Designing a nanobody against a TlpA family protein disulfide reductase

The target is a TlpA family protein disulfide reductase from Carboxylicivirga.

Target sequence: MLAQEVENITISQLKERVAAGADTLYVINFWATWCHPCVEELPIFESDEVQQLGSNLKVLLVSLDFKSQKEKQLLPFLSKRQIKPEVVLLDERNPNEWIDKIDATWSGAIPATVVYHQKKKAFHEGEMDVPSLLELISNVQ

Starting nanobody, numbered sequentially rather than by an antibody scheme: DVQLQASGGGSVQAGGSLRLSCVASQNIAGFPFAGWYRQVPGSQRERVALIRGDSPLYAGSVEGRFTISRDNAKNSIYLQMNNLKPEDSAVYYCRAQAYYDYWGQGTQVTVSS

Structure prediction before any mutation:
Amino acid sequence: MLAQEVENITISQLKERVAAGADTLYVINFWATWCHPCVEELPIFESDEVQQLGSNLKVLLVSLDFKSQKEKQLLPFLSKRQIKPEVVLLDERNPNEWIDKIDATWSGAIPATVVYHQKKKAFHEGEMDVPSLLELISNVQ
Amino acid sequence: DVQLQASGGGSVQAGGSLRLSCVASQNIAGFPFAGWYRQVPGSQRERVALIRGDSPLYAGSVEGRFTISRDNAKNSIYLQMNNLKPEDSAVYYCRAQAYYDYWGQGTQVTVSS
């Protein structure tokens, strides 16, 4: 079974990717393998209702697992759970900036989801279900 | 199940110092996230200081004056608060997140001019 490759990324690089995405609807979820409610909600990002939003949808799962635990914890978790959306590992060490770069109201806890579309943004902290994710997406369409 | 007990609050004059402690009922050495938050009545709880692994993050209003640390051997999270100002008056809450999200009960800090 092939393990997914996981790029290390900074918040600035994440925002550059979003800015380059033109008309792409980005659904970006911050999670970690150690976070029970994060793991419980992961299937909503692959739900039929979300995937039916169109071909310009990009789901990106941003792991807050420690970089030192990537090989022994994150990669095996992704393989065992057969996680299909792209996963990147946050490798951000700049204090006091990266959480606020996503949303000033963010407490820093996970799960948290931000959606971007055509320079609109909506943010939600906490576990979601499919209806609440669709509502969050509607705020940027 | 983890319980967090916050302590160390009190009354101090402006310019003074306090050290807040948060003791966990179980081992938190592996907890990836811990932090301190504060709340003034009628306002939302605001982030003060976080520590993720060994990397601290501070709110701009407290940077240079407050220091978050943890002592995994004592299952404790600390907030050293120096050069306190009246606007630092609040109830301070510790938080730790791992499998579940845990909050302390709060400790009152009152800074008089």

All structures here are predicted, and the binding outcomes are computed from them rather than measured.

The first variant changes the binder's CDR3 with Q97I and is predicted to bind far worse than the starting design. The original glutamine rests against target W34 and I110 and hydrogen bonds to the I110 backbone. Isoleucine keeps a hydrophobic surface, but its side chain cannot form that bond and branches close to the main chain. Either difference could matter, though the variant cannot be placed reliably on the target, so its contacts are unknown. The starting design remains the current lead.

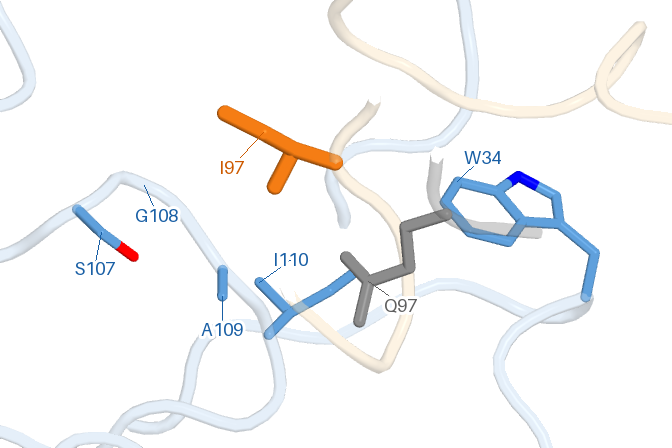
Binder change Q97I near target W34 and I110, with the old side chain in gray, the new one in orange and target residues in blue. Each close-up shows one of several predicted models, with close polar atoms joined by dashes; the description keeps to bonds found in a majority of the models.

L50A, in CDR2, is predicted to be strongly deleterious. Binder L50 only grazes target I99, S107 and G108, and the alanine variant has no dependable pose, so direct contacts do little to explain a loss this large. The leucine may fill space at the interface or support neighboring binder side chains in a way that a methyl group cannot.

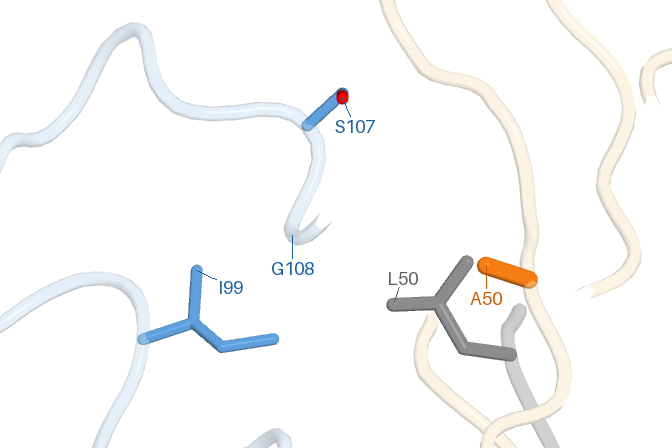
Binder change L50A with target I99, S107 and G108.

Combining G53F in CDR2 with R95L in CDR3 is expected to give a much weaker binder. In the current lead, G53 lies at the edge of target F66, and R95 hydrogen bonds to target S107. The variant adds a bulky ring at one site and removes a charged hydrogen bond donor at the other. No convincing complex emerges, and the two effects cannot be separated.

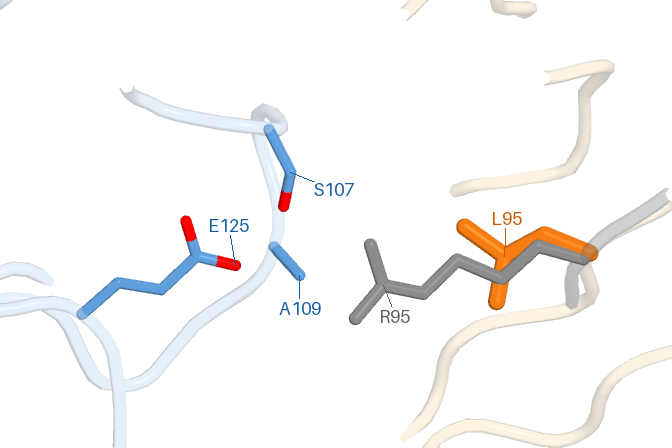
Binder change R95L, overlaid on the lead's pose, near target S107, A109 and E125.

With Y100R in CDR3, the nanobody is predicted to bind far worse. Binder Y100 lies against H36, which sits in a helix of the target. Arginine replaces a broad aromatic face with a flexible, positively charged chain, plausibly a poorer partner for the histidine ring. Where the arginine would settle is uncertain.

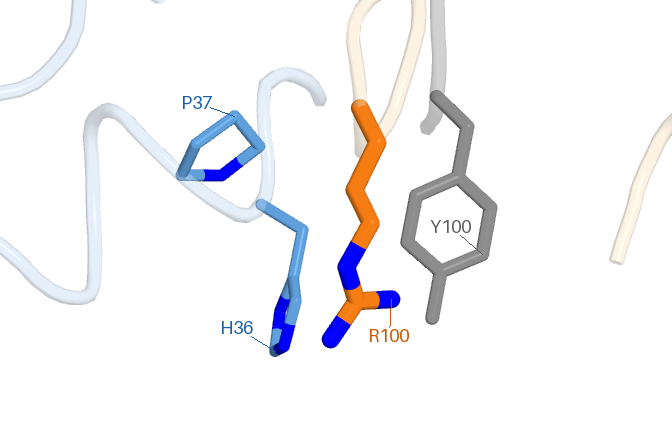
Binder change Y100R beside target H36 and P37.

The pair G53D in CDR2 and A98G in CDR3 is predicted to be highly deleterious. Both original residues make only glancing contact, binder G53 with target F66 and binder A98 with target W34 and C35. Those contacts do not explain the result, and the variant's placement is unreliable. Removing a glycine from one loop and adding one to another could alter the shape of either.

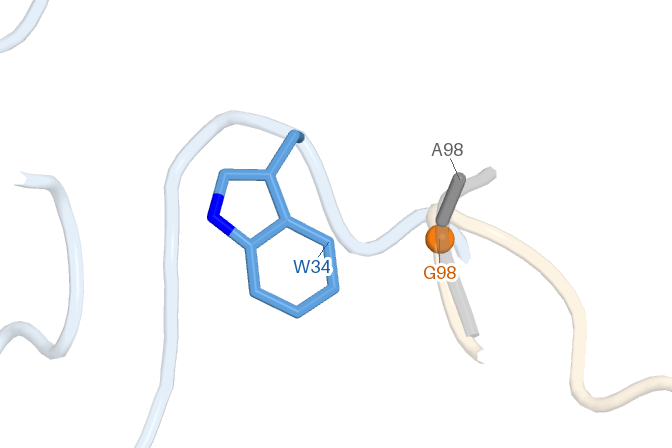
Binder change A98G near target W34, superimposed on the lead's pose.

Two adjacent CDR2 changes, S55E and P56S, yield what is expected to be a far weaker binder. Binder S55 has no consistent partner on the target, and binder P56 just brushes target P95. With no trustworthy model of the new complex, the cause stays open: the added negative charge may be unwelcome, or the loop may depend on proline's rigidity.

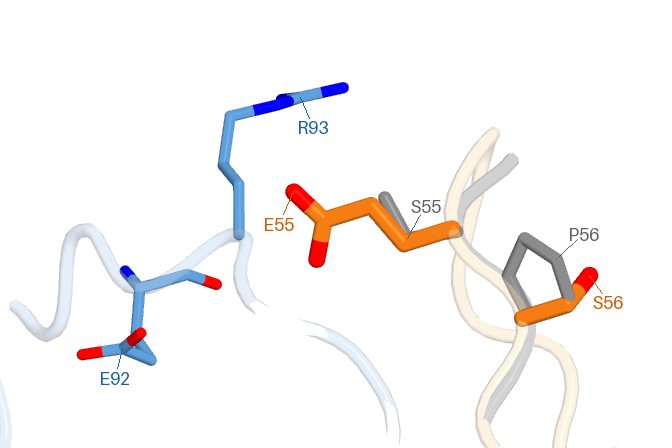
Binder changes S55E and P56S, overlaid on the lead's pose, near target E92 and R93.

Y99L, in CDR3, is predicted to bind worse. Binder Y99 engages target H36 through packing, a hydrogen bond between the two backbones and a further hydrogen bond. Leucine could in principle keep the backbone interaction, although the variant's pose is too uncertain to tell. A reasonable inference is that this site prefers a large, flat ring to a smaller aliphatic group.

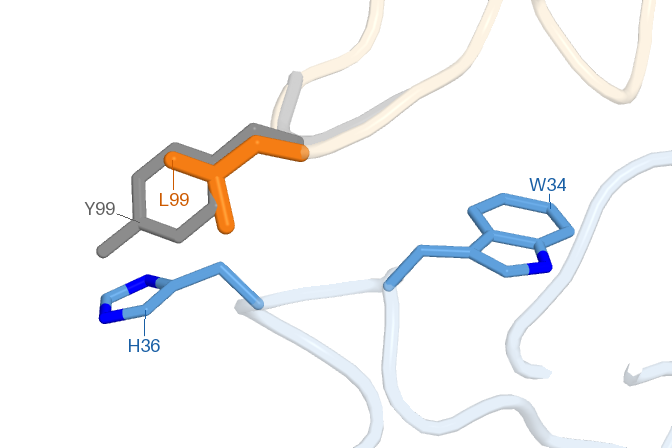
Binder change Y99L with target W34 and H36.

A variant carrying G53W and A59N, both in CDR2, is predicted to bind much worse. Binder G53 has only marginal contact with target F66, and binder A59 has no lasting target contact, so little is directly removed. Tryptophan may be too large for the space around the glycine, but the variant has no clear docking position and the asparagine could also contribute.

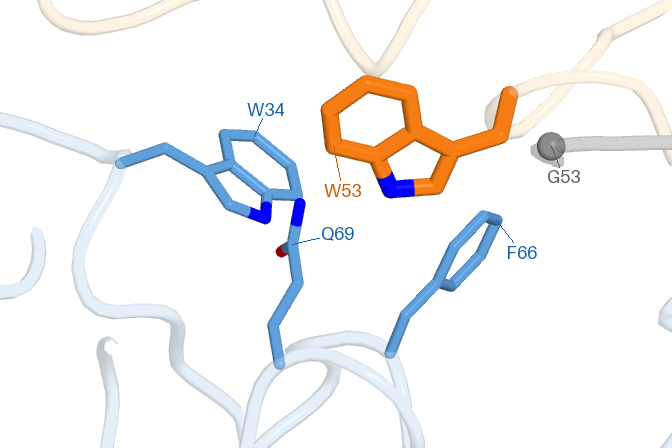
Binder change G53W among target W34, F66 and Q69.

P32S in CDR1 together with G53T in CDR2 is predicted to be strongly deleterious. Binder P32 nestles against the aromatic rings of target W34 and F66, with binder G53 close to the latter. Serine offers those rings less nonpolar surface, while threonine adds a branched side chain nearby. Either could explain why the variant finds no well-defined pose.

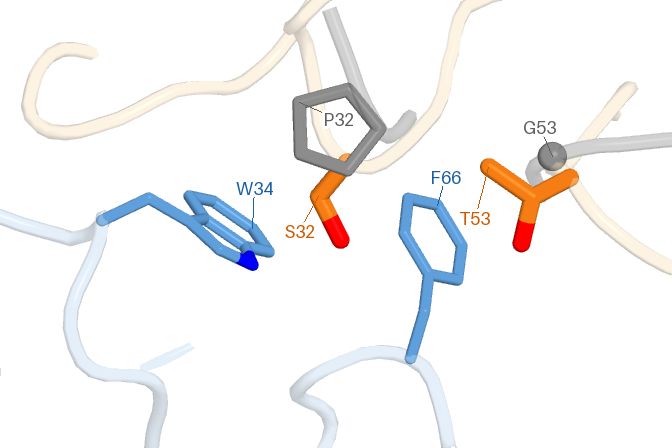
Binder changes P32S and G53T near target W34 and F66, shown in the lead's pose.

The CDR3 combination R95L and Y99R is expected to make a much weaker binder. It removes both the arginine that bonds to target S107 and the aromatic ring that meets target H36, and the resulting complex is poorly defined. The loop's net charge is unchanged, which suggests that preserving overall charge is no substitute for having suitable groups at particular sites.

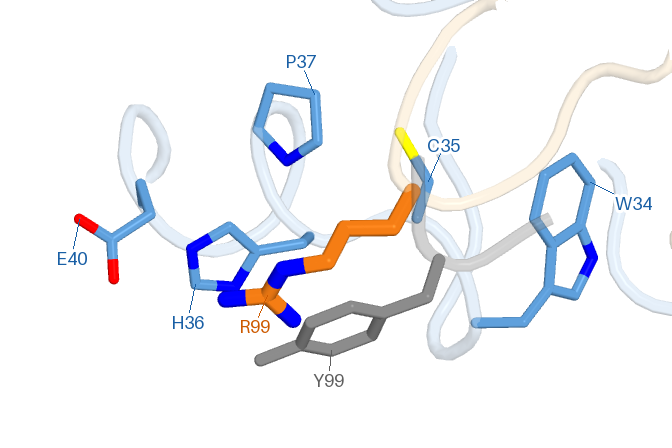
Binder change Y99R, laid onto the lead's pose, near target W34, H36 and E40.

Making G53D and L57K together in CDR2 is predicted to weaken binding greatly. Binder L57 sits against target P95, N96 and I99, a partly hydrophobic patch, while binder G53 skims target F66. Both changes bring a charge toward nonpolar surface, where shedding water would be costly. That is only a possible explanation, since the new contacts cannot be modelled with confidence.

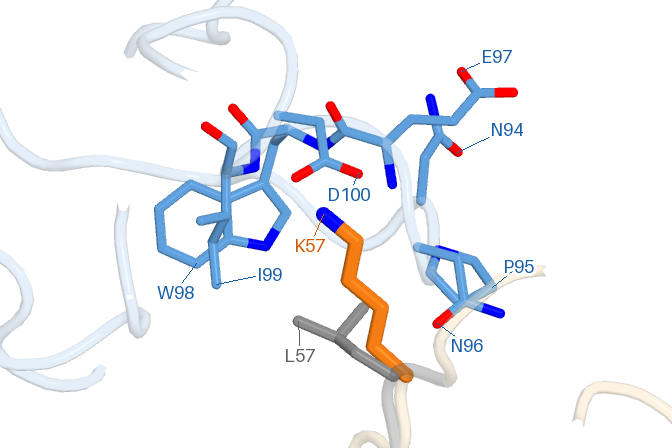
Binder change L57K near target P95, N96 and I99, overlaid on the lead's pose.

S55W in CDR2 with R95V in CDR3 is predicted to bind far worse. Valine cannot reproduce the hydrogen bond from binder R95 to target S107, and tryptophan adds considerable bulk where serine had no regular contact. The variant lacks a credible pose. Its outcome resembles those of the earlier R95 replacements, but each of these also carries a second change.

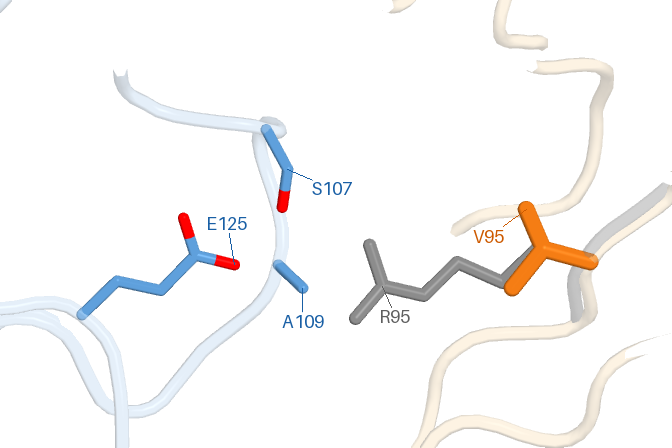
Binder change R95V with target S107, A109 and E125, shown in the lead's pose.

R52F and L57A, both in CDR2, are predicted to bind far better as a pair, and this variant becomes the current lead. Binder R52 lay against target L64 and W98 and hydrogen bonded to the L64 backbone. Phenylalanine gives up that bond but contacts target W34 and F66 as well as L64 and W98. This hydrophobic, largely aromatic cluster plausibly suits a neutral ring better than a charged group.

Meanwhile, the smaller binder A57 keeps its contact with target P95 but no longer reaches N96 or I99, and the unchanged binder S55 gains a hydrogen bond to the backbone of target R93. The fuller packing of the phenylalanine is an attractive explanation for the gain, but neither change is tested alone.

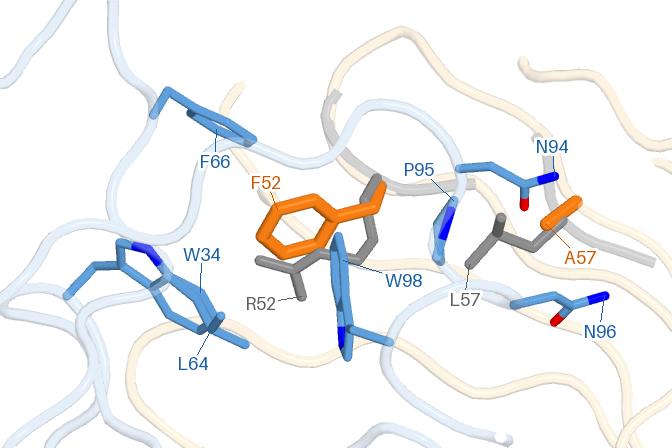
Binder changes R52F and L57A with target W34, L64, F66, P95 and W98.

Adding F33L in CDR1 and S55Y in CDR2 to this lead is predicted to be beneficial, and both changes are carried forward. Binder Y55 trades the serine's hydrogen bond for packing along target R93, N94 and P95. Binder F33 had rested on target G108, whereas leucine only grazes G108 and A109. Elsewhere, binder Q97 stops packing against target I110 but keeps its bond to that backbone. The tyrosine's broad surface may outweigh these losses, though the benefit belongs to the pair.

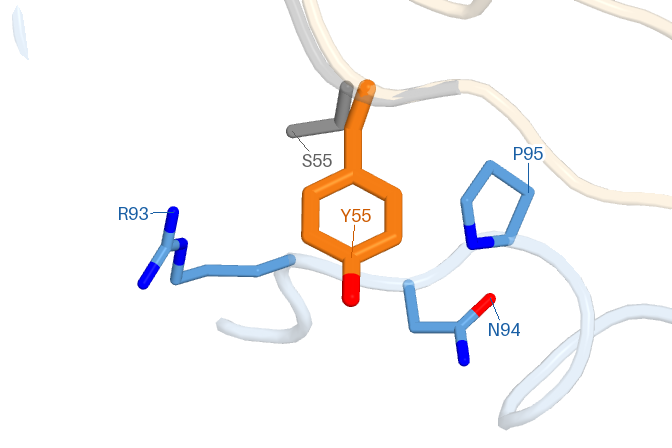
Binder change S55Y alongside target R93, N94 and P95.

G53D, now made alone in CDR2, is expected to give a weaker binder than the current lead and is not kept. Aspartate presses against target F66, which glycine scarcely reached. More contact is therefore not automatically helpful. A carboxylate is probably a poor neighbor for this nonpolar ring, and the loop may also favor glycine's backbone freedom, which would fit the earlier variants with phenylalanine, tryptophan or threonine here.

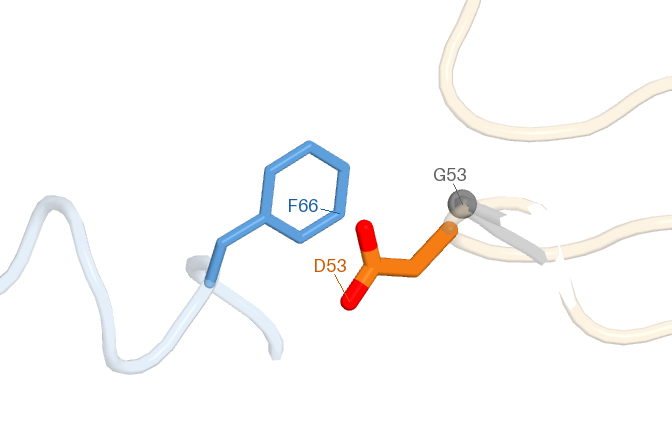
Binder change G53D next to target F66.

The double CDR3 change Q97I and A98I is predicted to be severely deleterious. In the current lead, Q97 contacts target W34 and A109 and bonds to the backbone of target I110, while A98 lightly touches target W34 and C35. Two isoleucines remove the amide and may crowd the loop, and no reliable pose results. Q97I was already very unfavorable in the starting design, so this says little about A98I itself.

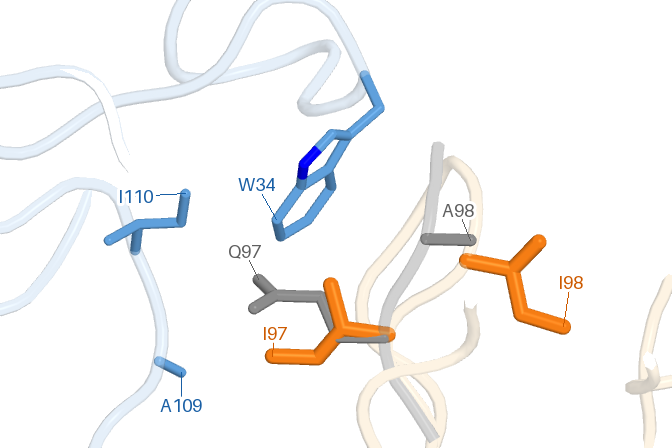
Binder changes Q97I and A98I, superimposed on the lead's pose, near target W34, A109 and I110.

With Y99W in CDR3, the nanobody is expected to be a stronger binder, and it becomes the current lead. Tryptophan preserves the main-chain hydrogen bonds that the tyrosine made with target W34 and H36 in the previous lead. It loses the additional hydrogen bond to H36, but its packing extends from that histidine to target W34 and C35. The larger ring system appears to more than repay the lost bond, consistent with leucine's poorer showing at this position.

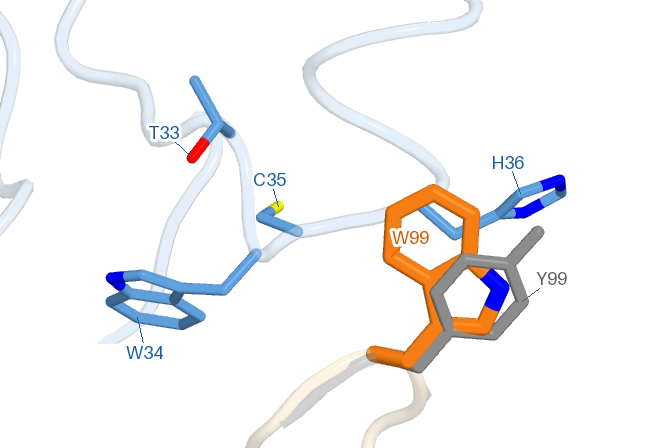
Binder change Y99W with target T33, W34, C35 and H36.

F52T in CDR2 combined with R95G in CDR3 is predicted to bind far worse, leaving the current lead in place. Threonine is probably too small and polar to replace binder F52 among target W34, L64, F66 and W98. Glycine removes the side chain of binder R95, which in this lead both hydrogen bonds to target S107 and forms a salt bridge with target E125. The variant cannot be positioned with confidence, and either loss could be responsible.

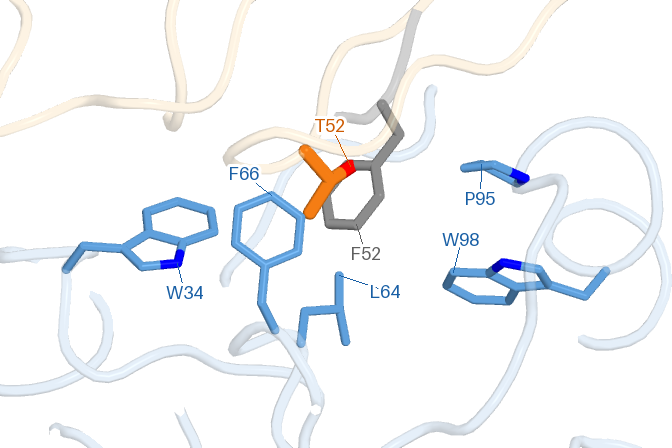
Binder change F52T amid target W34, L64, F66 and W98.

The best design overall carries F33L, R52F, S55Y, L57A and Y99W. It has a confidently modelled interface and is predicted to bind far better than the starting nanobody.

Final sequence: DVQLQASGGGSVQAGGSLRLSCVASQNIAGFPLAGWYRQVPGSQRERVALIFGDYPAYAGSVEGRFTISRDNAKNSIYLQMNNLKPEDSAVYYCRAQAWYDYWGQGTQVTVSS

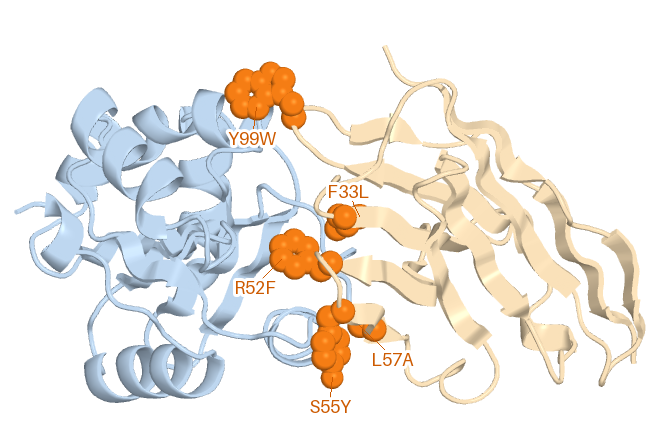
The whole final complex, with the target in pale blue, the binder in pale orange and the side chains that differ from the start as orange spheres.

The predictions favor a binder that brings aromatic side chains to several parts of this target. Binder F52 fits the hydrophobic cluster of target W34, L64, F66 and W98, with binder P32 alongside. Binder W99 covers target W34, C35 and H36 while pairing with the target backbone, and binder Y100 also meets that histidine. Binder Y55 lies along target R93 to P95, and binder L50 and the small A57 add packing at that proline, with L50 also reaching target I99. Of the retained changes, only Y99W has a predicted benefit shown in isolation.

Around this packing, the favored designs keep specific polar partners. Binder Q97 supplies an amide for the backbone of target I110, and binder R95 a charged hydrogen bond donor for target S107 and E125. In the binder's framework, Y37 bonds to the backbone of target S107, and R47 pairs with target D100 and N96, the latter also bonded by the backbone of binder Y58. The roles of Y37, R47 and Y58 rest on modelled contacts alone.

The predictions argue against trimming binder L50 to alanine, replacing Q97 with isoleucine, exchanging the rings at binder positions 99 and 100 for the nonaromatic residues tried, or putting aspartate at position 53. Paired changes suggest, less firmly, keeping binder P32, P56, R95 and A98, and leaving position 53 as glycine. Overall, they favor broad rings on the target's nonpolar patches, with the hydrogen bonds to its S107 to I110 loop left intact.